Client: What is the target, and where does the binder sit?

Consultant: It is dephospho-CoA kinase from Acetivibrio ethanolgignens, which catalyses the last step in making coenzyme A. The modelled site spans several helices and loops, mixing hydrophobic and charged patches. All structures here, and every gain, loss or tie, are computed rather than measured.

Client: The target sequence is: MKVIGLVGGVGCGKSTAAAILEKAYGARVIIADKIGHLAMEKGCETYQQIVTLFGEEILNDEGQIDRKRLGDIVFPQPDKLAVLNGIIHPFVWRTVKEQINAAEEAGCAFVVLESAILLESSEKGLCDVIFAVTADKEVRFERLRASRGYTREKFEAIMAQQLSEKELKKQVDVLISNNGDEEALEKQLKEAVDKFILEV

The starting 78-residue minibinder is: QEFKIDFEGLSDEDLADALVAALRRNTPGIDISDAEKRMRAIFDSAVDDDDDDDDEYRATIMIIILITFYDLLIKRHQ

Predicted structure:
Amino acid sequence: MKVIGLVGGVGCGKSTAAAILEKAYGARVIIADKIGHLAMEKGCETYQQIVTLFGEEILNDEGQIDRKRLGDIVFPQPDKLAVLNGIIHPFVWRTVKEQINAAEEAGCAFVVLESAILLESSEKGLCDVIFAVTADKEVRFERLRASRGYTREKFEAIMAQQLSEKELKKQVDVLISNNGDEEALEKQLKEAVDKFILEV
Amino acid sequence: QEFKIDFEGLSDEDLADALVAALRRNTPGIDISDAEKRMRAIFDSAVDDDDDDDDEYRATIMIIILITFYDLLIKRHQ
Repeated sequence: MKVIGLVGGVGCGKSTAAAILEKAYGARVIIADKIGHLAMEKGCETYQQIVTLFGEEILNDEGQIDRKRLGDIVFPQPDKLAVLNGIIHPFVWRTVKEQINAAEEAGCAFVVLESAILLESSEKGLCDVIFAVTADKEVRFERLRASRGYTREKFEAIMAQQLSEKELKKQVDVLISNNGDEEALEKQLKEAVDKFILEV
Repeated sequence: QEFKIDFEGLSDEDLADALVAALRRNTPGIDISDAEKRMRAIFDSAVDDDDDDDDEYRATIMIIILITFYDLLIKRHQ
């Protein structure tokens, strides 16, 4: 099963690219960040492990883990942070691998793997190729101003911390530009999929 | 609790500051300047791509980011 890692910075439209790949190819989209959220849900195997180690005081009145209370415990305490990592990290990446296998059994053309921490993860080797969705700085600003009410000052502060295009090229295999023309975006995605995944 | 993070009262910038402070506290003696920049970038991207302004989501993503960078820095330092 071929796996595309998908990354993109603030205002680049990564979700638009993922939606096109899902619709055009029937690709399975896996969002690892949501699996991390699931690790703390009452029906999940890791829930009981977390509650046992951190105590029932992390639970709200409905028996759900209060992620704020858990954060208050682990943020100041290295030993507790390490314990939580030993539970969550293996669960997330095992679940990702299980979902990749399920996609193969379902006959999906490929998987799209999204993770906020993908480039920093020891598990980025799961990806056969990594696509980065980019956009022009002013296009990103217009999107964020319109959708989130960003000021120029807030946007510039955020951009100062984002990876530059030069830095991004060193870490990914393909840059995909998303500057507003969805047909141009779809064409770039098709060419990249044909080249790196389908090898036609 | 004396170390509570005020998720409702803090801006996203203040939450990012708290996240970086947590990493520094958990990695004494390690230079985290490159990690700090990446943590802020990742946090900003995660909360801006989310369809909800949910404090539970913010707490969850901060925990995941912290765990990831803690693991990376401790392994590299050893």

Are the binder edits I42N and D48M harmful or helpful?

Consultant: Harmful, the prediction says. In the binder's second helix, Asn42 gains a hydrogen bond to target Glu120 but gives up isoleucine's contact with target Ala116. Met48 keeps the old contacts and adds target Tyr150. Lost hydrophobic packing at 42 may outweigh these gains. The start remains the working design.

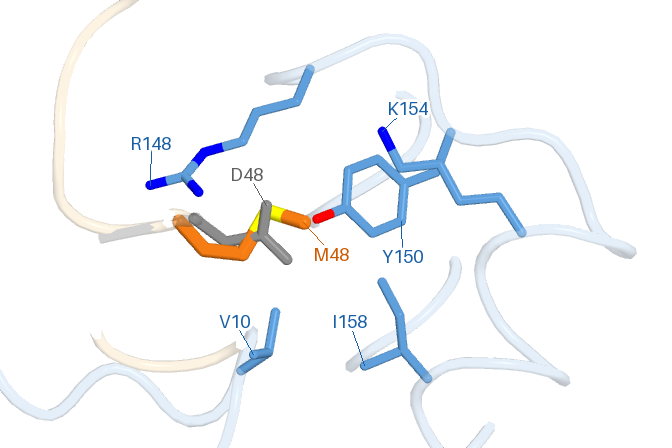
D48M near target Val10, Arg148 and Tyr150, with the old side chain gray, the new one orange and target residues blue. Only one of the repeated predictions is pictured each time, with dashes for its possible hydrogen bonds; the text goes by what most predictions agree on, which may be fewer bonds.

Client: True or false: Q1R with R38G strengthens binding.

Consultant: False; predicted binding weakens. Position 1 stays clear of the target, while Gly38 loses arginine's salt bridge to target Glu120 and its contact with Leu163. Glycine may also loosen the second helix.

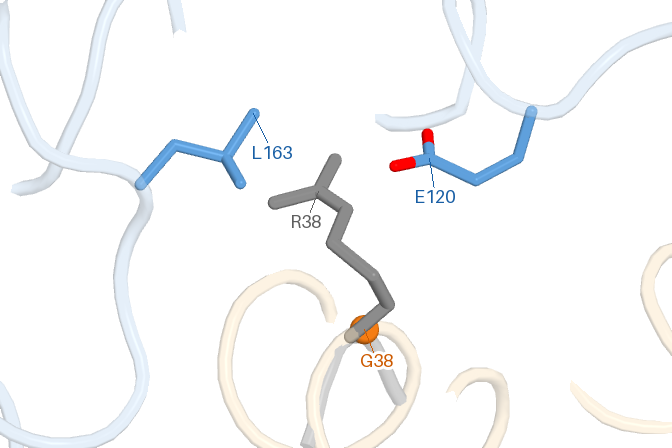
R38G beside target Glu120 and Leu163.

Client: What is your best estimate for R25W with R38E?

Consultant: They preserve binding, by this estimate. In the first helix, Trp25 touches and hydrogen-bonds to target Pro76 as arginine does. Glu38 puts a like charge near target Glu120 yet still reaches Leu163, suggesting the salt bridge is dispensable. The working design stands.

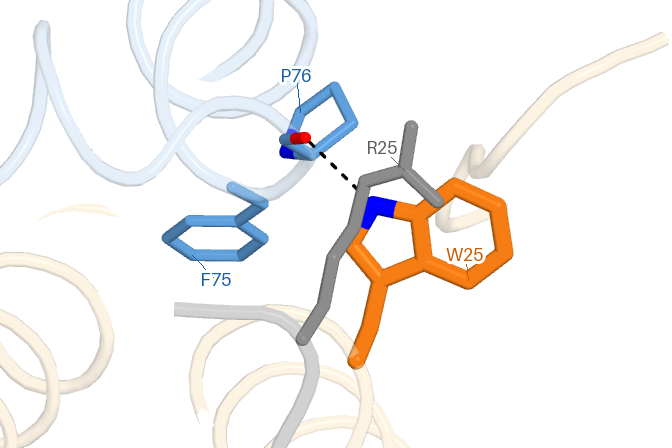
R25W beside target Phe75 and Pro76.

Client: Are E56Q and L72K harmful or helpful?

Consultant: Helpful, apparently, in the prediction. In the third helix, Gln56 gives up a salt bridge with target Arg67 but replaces a likely repulsion from target Asp66 with a hydrogen bond. Lys72 swaps leucine's packing against target Glu120 for a hydrogen bond to its backbone. Either could help, and both enter the working design.

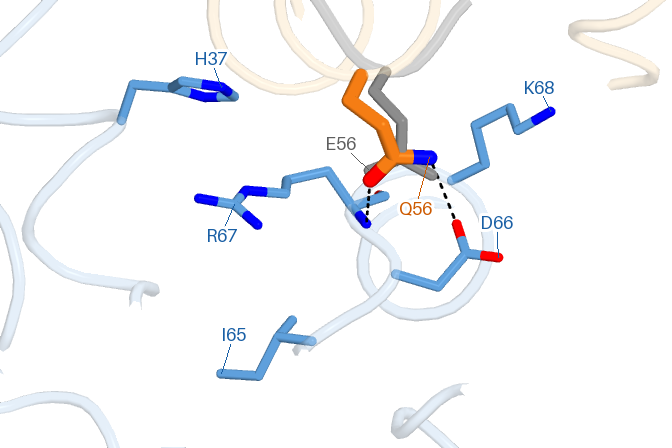
E56Q near target Asp66, Arg67 and Lys68.

Client: True or false: I64A with F69V strengthens binding.

Consultant: False; modelled binding drops. Both shrink third-helix side chains. Position 64 goes from grazing target Asp33, Gly36 and Ile117 to grazing only Ile117, and Val69 loses phenylalanine's contact with target Glu120. The helix probably fills the site less well.

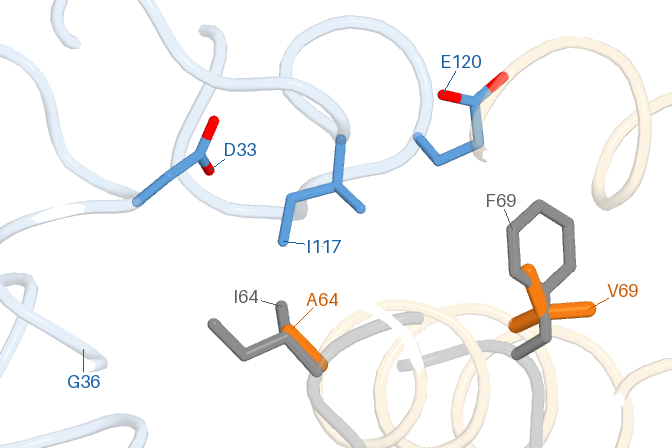
I64A and F69V with target Asp33, Gly36, Ile117 and Glu120.

Client: Do I67V and T68E strengthen, weaken or preserve binding?

Consultant: Preserve it, by this estimate. Val67 keeps target Asn85 and trades Ile88 for Leu81, one hydrophobic partner for another. Glu68 retains target Ile117 and also touches Glu120. Neither is kept.

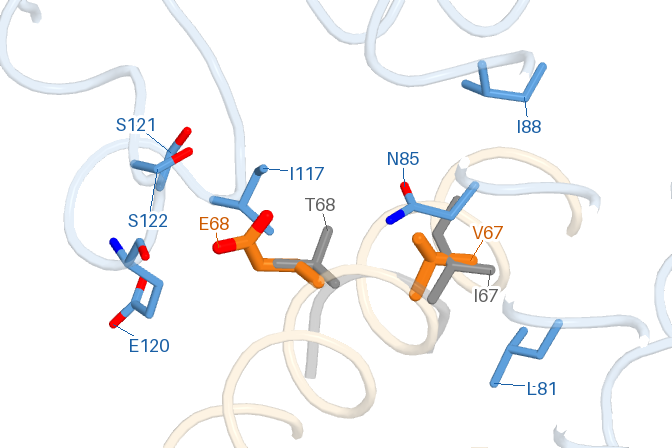
I67V and T68E near target Leu81, Asn85, Ile88, Ile117 and Glu120.

Client: Would K4N and R25V harm or help?

Consultant: Neither, the prediction suggests. Loop position 4 only brushes target Asp72 either way, and valine at 25 still rests against target Pro76. That contact seems not to need a long, charged side chain.

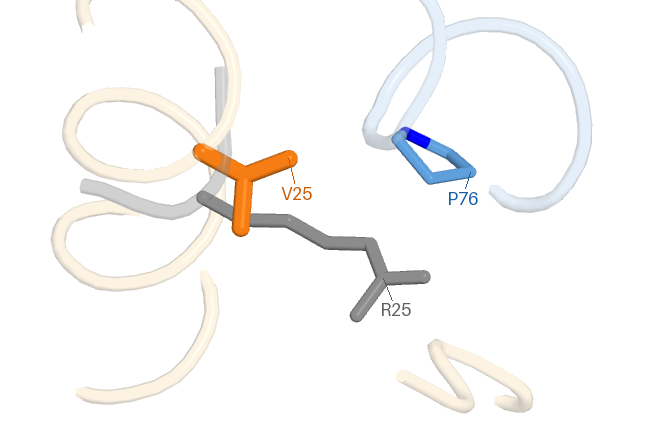
R25V beside target Pro76.

Client: True or false: D44E with Y57F strengthens binding.

Consultant: False; binding is predicted to weaken. Glu44 touches target Ile158 just as aspartate does. Phe57, lacking tyrosine's hydroxyl, loses the third helix's contacts at that position with target Asp33, Lys34 and His37. That loss may matter, though the pair leaves the cause open.

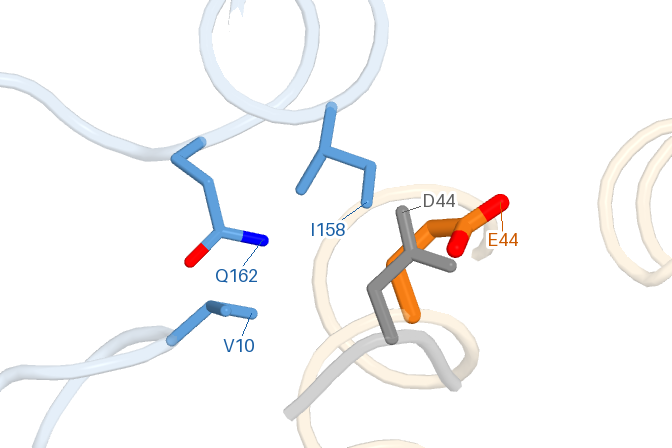
D44E near target Val10, Ile158 and Gln162.

Client: What is your estimate for D55Q with I64Q?

Consultant: They weaken binding, by this estimate. Neutral Gln55 loses aspartate's salt bridge to target Lys68. Gln64 only skims the target around Asp33 and Gly36, and no longer reaches Ile117. The missing charge pair or the lost hydrophobic side chain could be responsible.

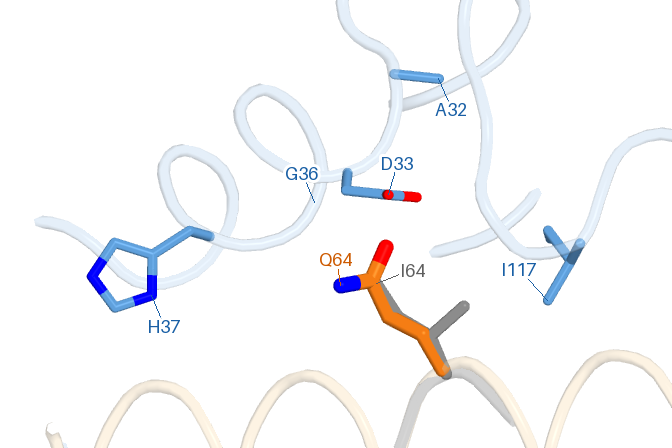
I64Q near target Ala32, Asp33, Gly36, His37 and Ile117.

Client: Are A41S and L66F harmful or helpful?

Consultant: Harmful, as modelled. Ser41 keeps alanine's backbone hydrogen bond to target Gln162 and adds another. Phe66 retains leucine's target partners, Phe75 and Leu81, but binder Phe3 and Ala22 lose touch with Phe75. The larger ring may crowd that cluster.

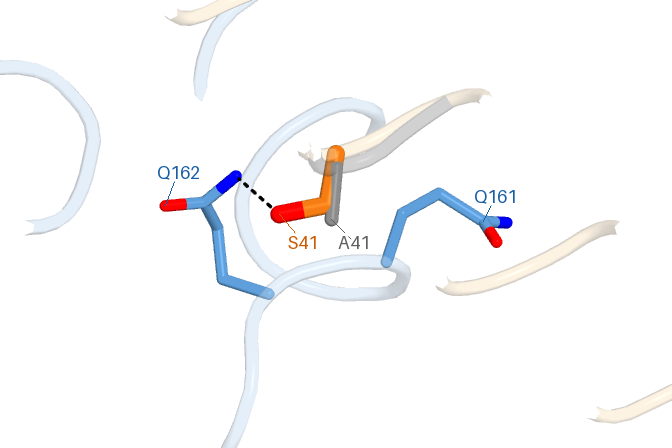
A41S beside target Gln161 and Gln162.

Client: True or false: A41E with M62F strengthens binding.

Consultant: False; predicted binding falls. Glu41 touches target Gln162 but loses the backbone hydrogen bond. Phe62 meets target Phe75 as methionine does, while binder Ala22 and Arg25 lose their contacts with target Phe75 and Pro76. Crowding is again plausible.

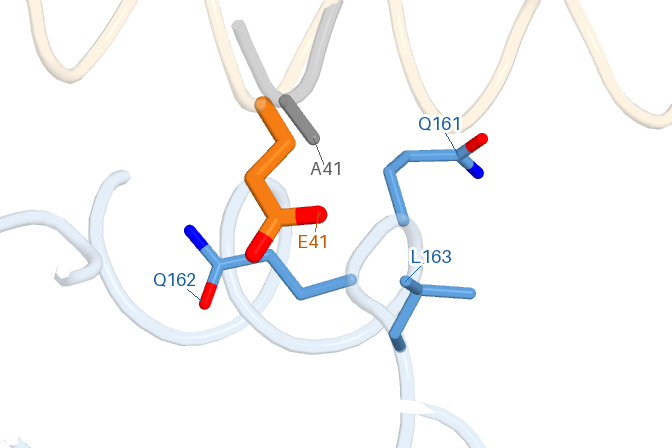
A41E near target Gln161, Gln162 and Leu163.

Client: Could you estimate the effect of R25H with I67M?

Consultant: They strengthen binding, by this estimate. His25 keeps its contact with target Pro76 and adds a hydrogen bond to that residue's backbone. Met67 extends isoleucine's reach from target Asn85 and Ile88 to Leu81 and Leu84, so a flexible hydrophobic chain plausibly suits this patch. Both join the working design.

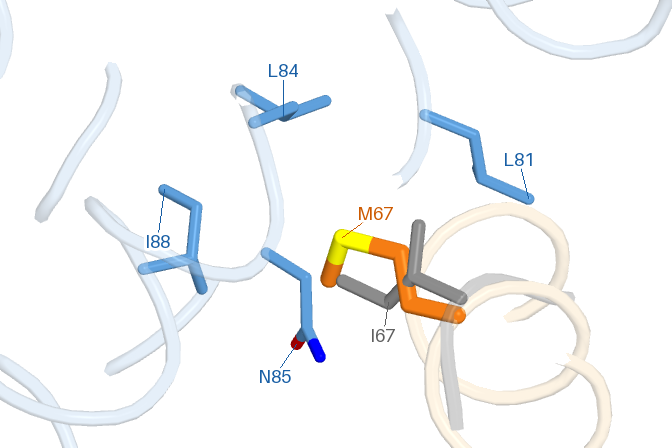
I67M among target Leu81, Leu84, Asn85 and Ile88.

Client: Are L19M and A41L harmful or helpful?

Consultant: Neither, apparently, in the prediction. In the first helix, Met19 meets target Phe75 more lightly than leucine does. Leu41 still touches target Gln162 without the backbone hydrogen bond, so that bond appears nonessential.

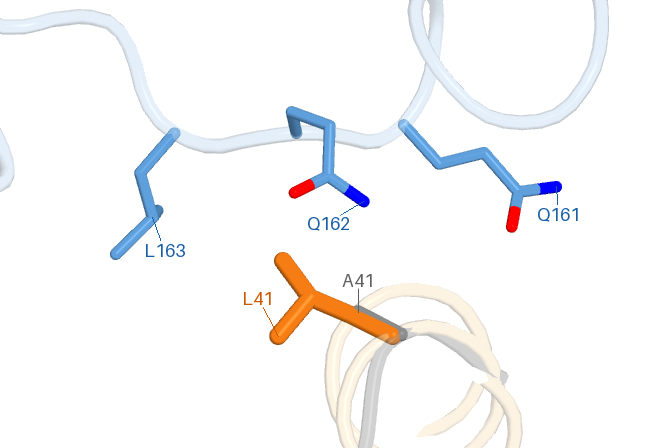
A41L near target Gln161, Gln162 and Leu163.

Client: True or false: R40K, D44E and A59T together strengthen binding.

Consultant: False; predicted binding is essentially unchanged. Each keeps its target partners: Gln161 for Lys40, Ile158 for Glu44, and Arg67 and Lys68 for Thr59. The changes are modest, and D44E is apparently tolerated in this setting.

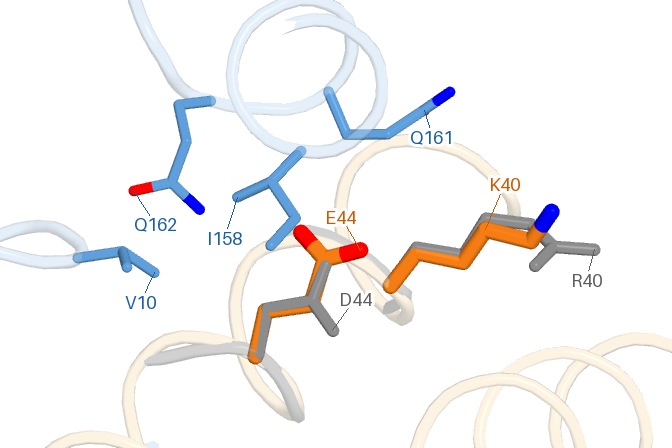
D44E and R40K near target Val10, Ile158, Gln161 and Gln162.

Client: How do you expect M67L with Y70K to affect binding?

Consultant: They preserve it, by this estimate. Leu67 loses target Leu84 but keeps methionine's other partners. Lys70 stays against target Leu81 and trades tyrosine's packing against Pro78 for a hydrogen bond to its backbone. The changes may offset each other; neither is kept.

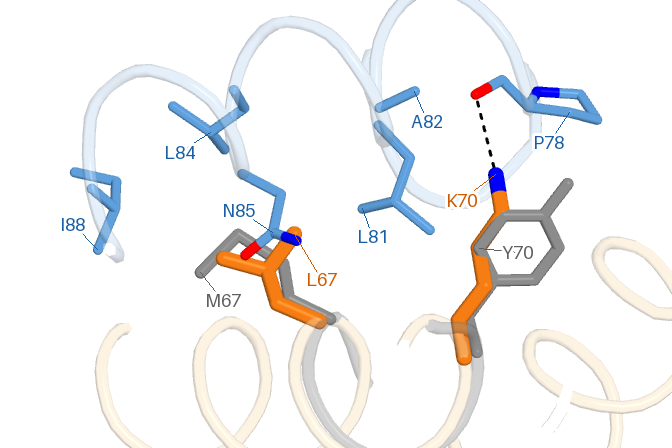
M67L and Y70K near target Pro78, Leu81, Leu84, Asn85 and Ile88.

Client: Are Y57F and Y70M harmful or helpful?

Consultant: Neither, as modelled. Met70 keeps target Leu81 but loses Pro78. This time Phe57 retains target Asp33, Lys34 and His37, so those contacts seem not to require the hydroxyl. The contacts don't explain why Phe57 sits differently in the earlier variant.

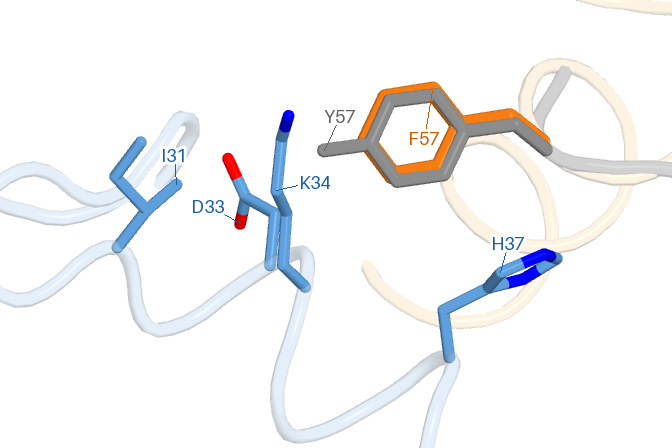
Y57F near target Ile31, Asp33, Lys34 and His37.

Client: True or false: D50V, D52E and Y70H together strengthen binding.

Consultant: True; predicted binding improves. In the binder's acidic loop, Val50 keeps its backbone hydrogen bond to target Arg148, and the longer Glu52 forms a salt bridge to that arginine where aspartate makes no lasting contact. His70 retains tyrosine's target partners, Pro78 and Leu81. The new bridge is a plausible cause, though no edit is isolated. All three enter the working design.

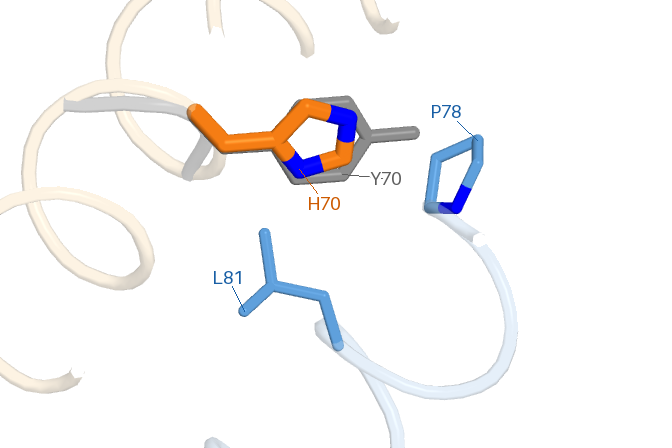
Y70H beside target Pro78 and Leu81.

Client: Which design comes out best overall?

Consultant: That last variant, carrying R25H, D50V, D52E, E56Q, I67M, Y70H and L72K. Its predicted binding is far better than the start's, with a confidently modelled interface.

Its sequence is: QEFKIDFEGLSDEDLADALVAALRHNTPGIDISDAEKRMRAIFDSAVDDVDEDDDQYRATIMIIILMTFHDKLIKRHQ

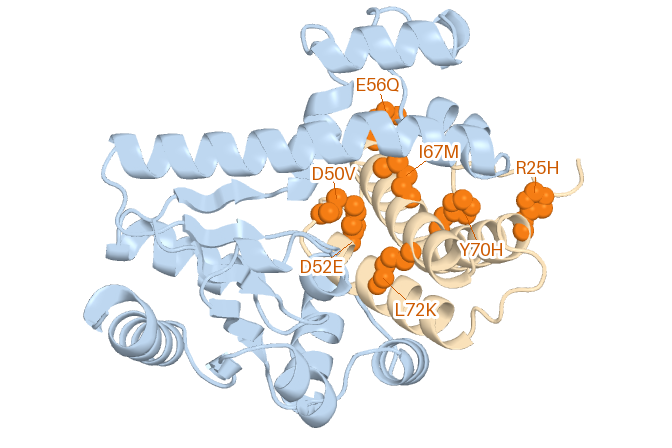
The final complex, with the target pale blue, the binder pale orange and side chains that differ from the start as orange spheres.

Client: So what does this target want from a binder?

Consultant: The predictions favor a hydrophobic cluster around target Phe75, including binder Phe7, Leu19, Ala22, Met62 and Leu66, with Met67 covering target Leu81, Leu84 and Ile88. Histidines at binder positions 25 and 70 fit beside target Pro76 and Pro78, though both positions seem tolerant. Position 57 offers an aromatic ring to target Asp33, Lys34 and His37.

Among polar contacts, the predictions favor designs with neutral Gln56 beside target Asp66, Asp55 paired with target Lys68, and Glu52 paired with target Arg148.

They argue against glycine at binder position 38, asparagine at 42, phenylalanine at 62 or 66, removing the charge at 55, and losing the large hydrophobic side chains at 64 and 69. Each of those edits comes with a partner, so these cautions remain inferences.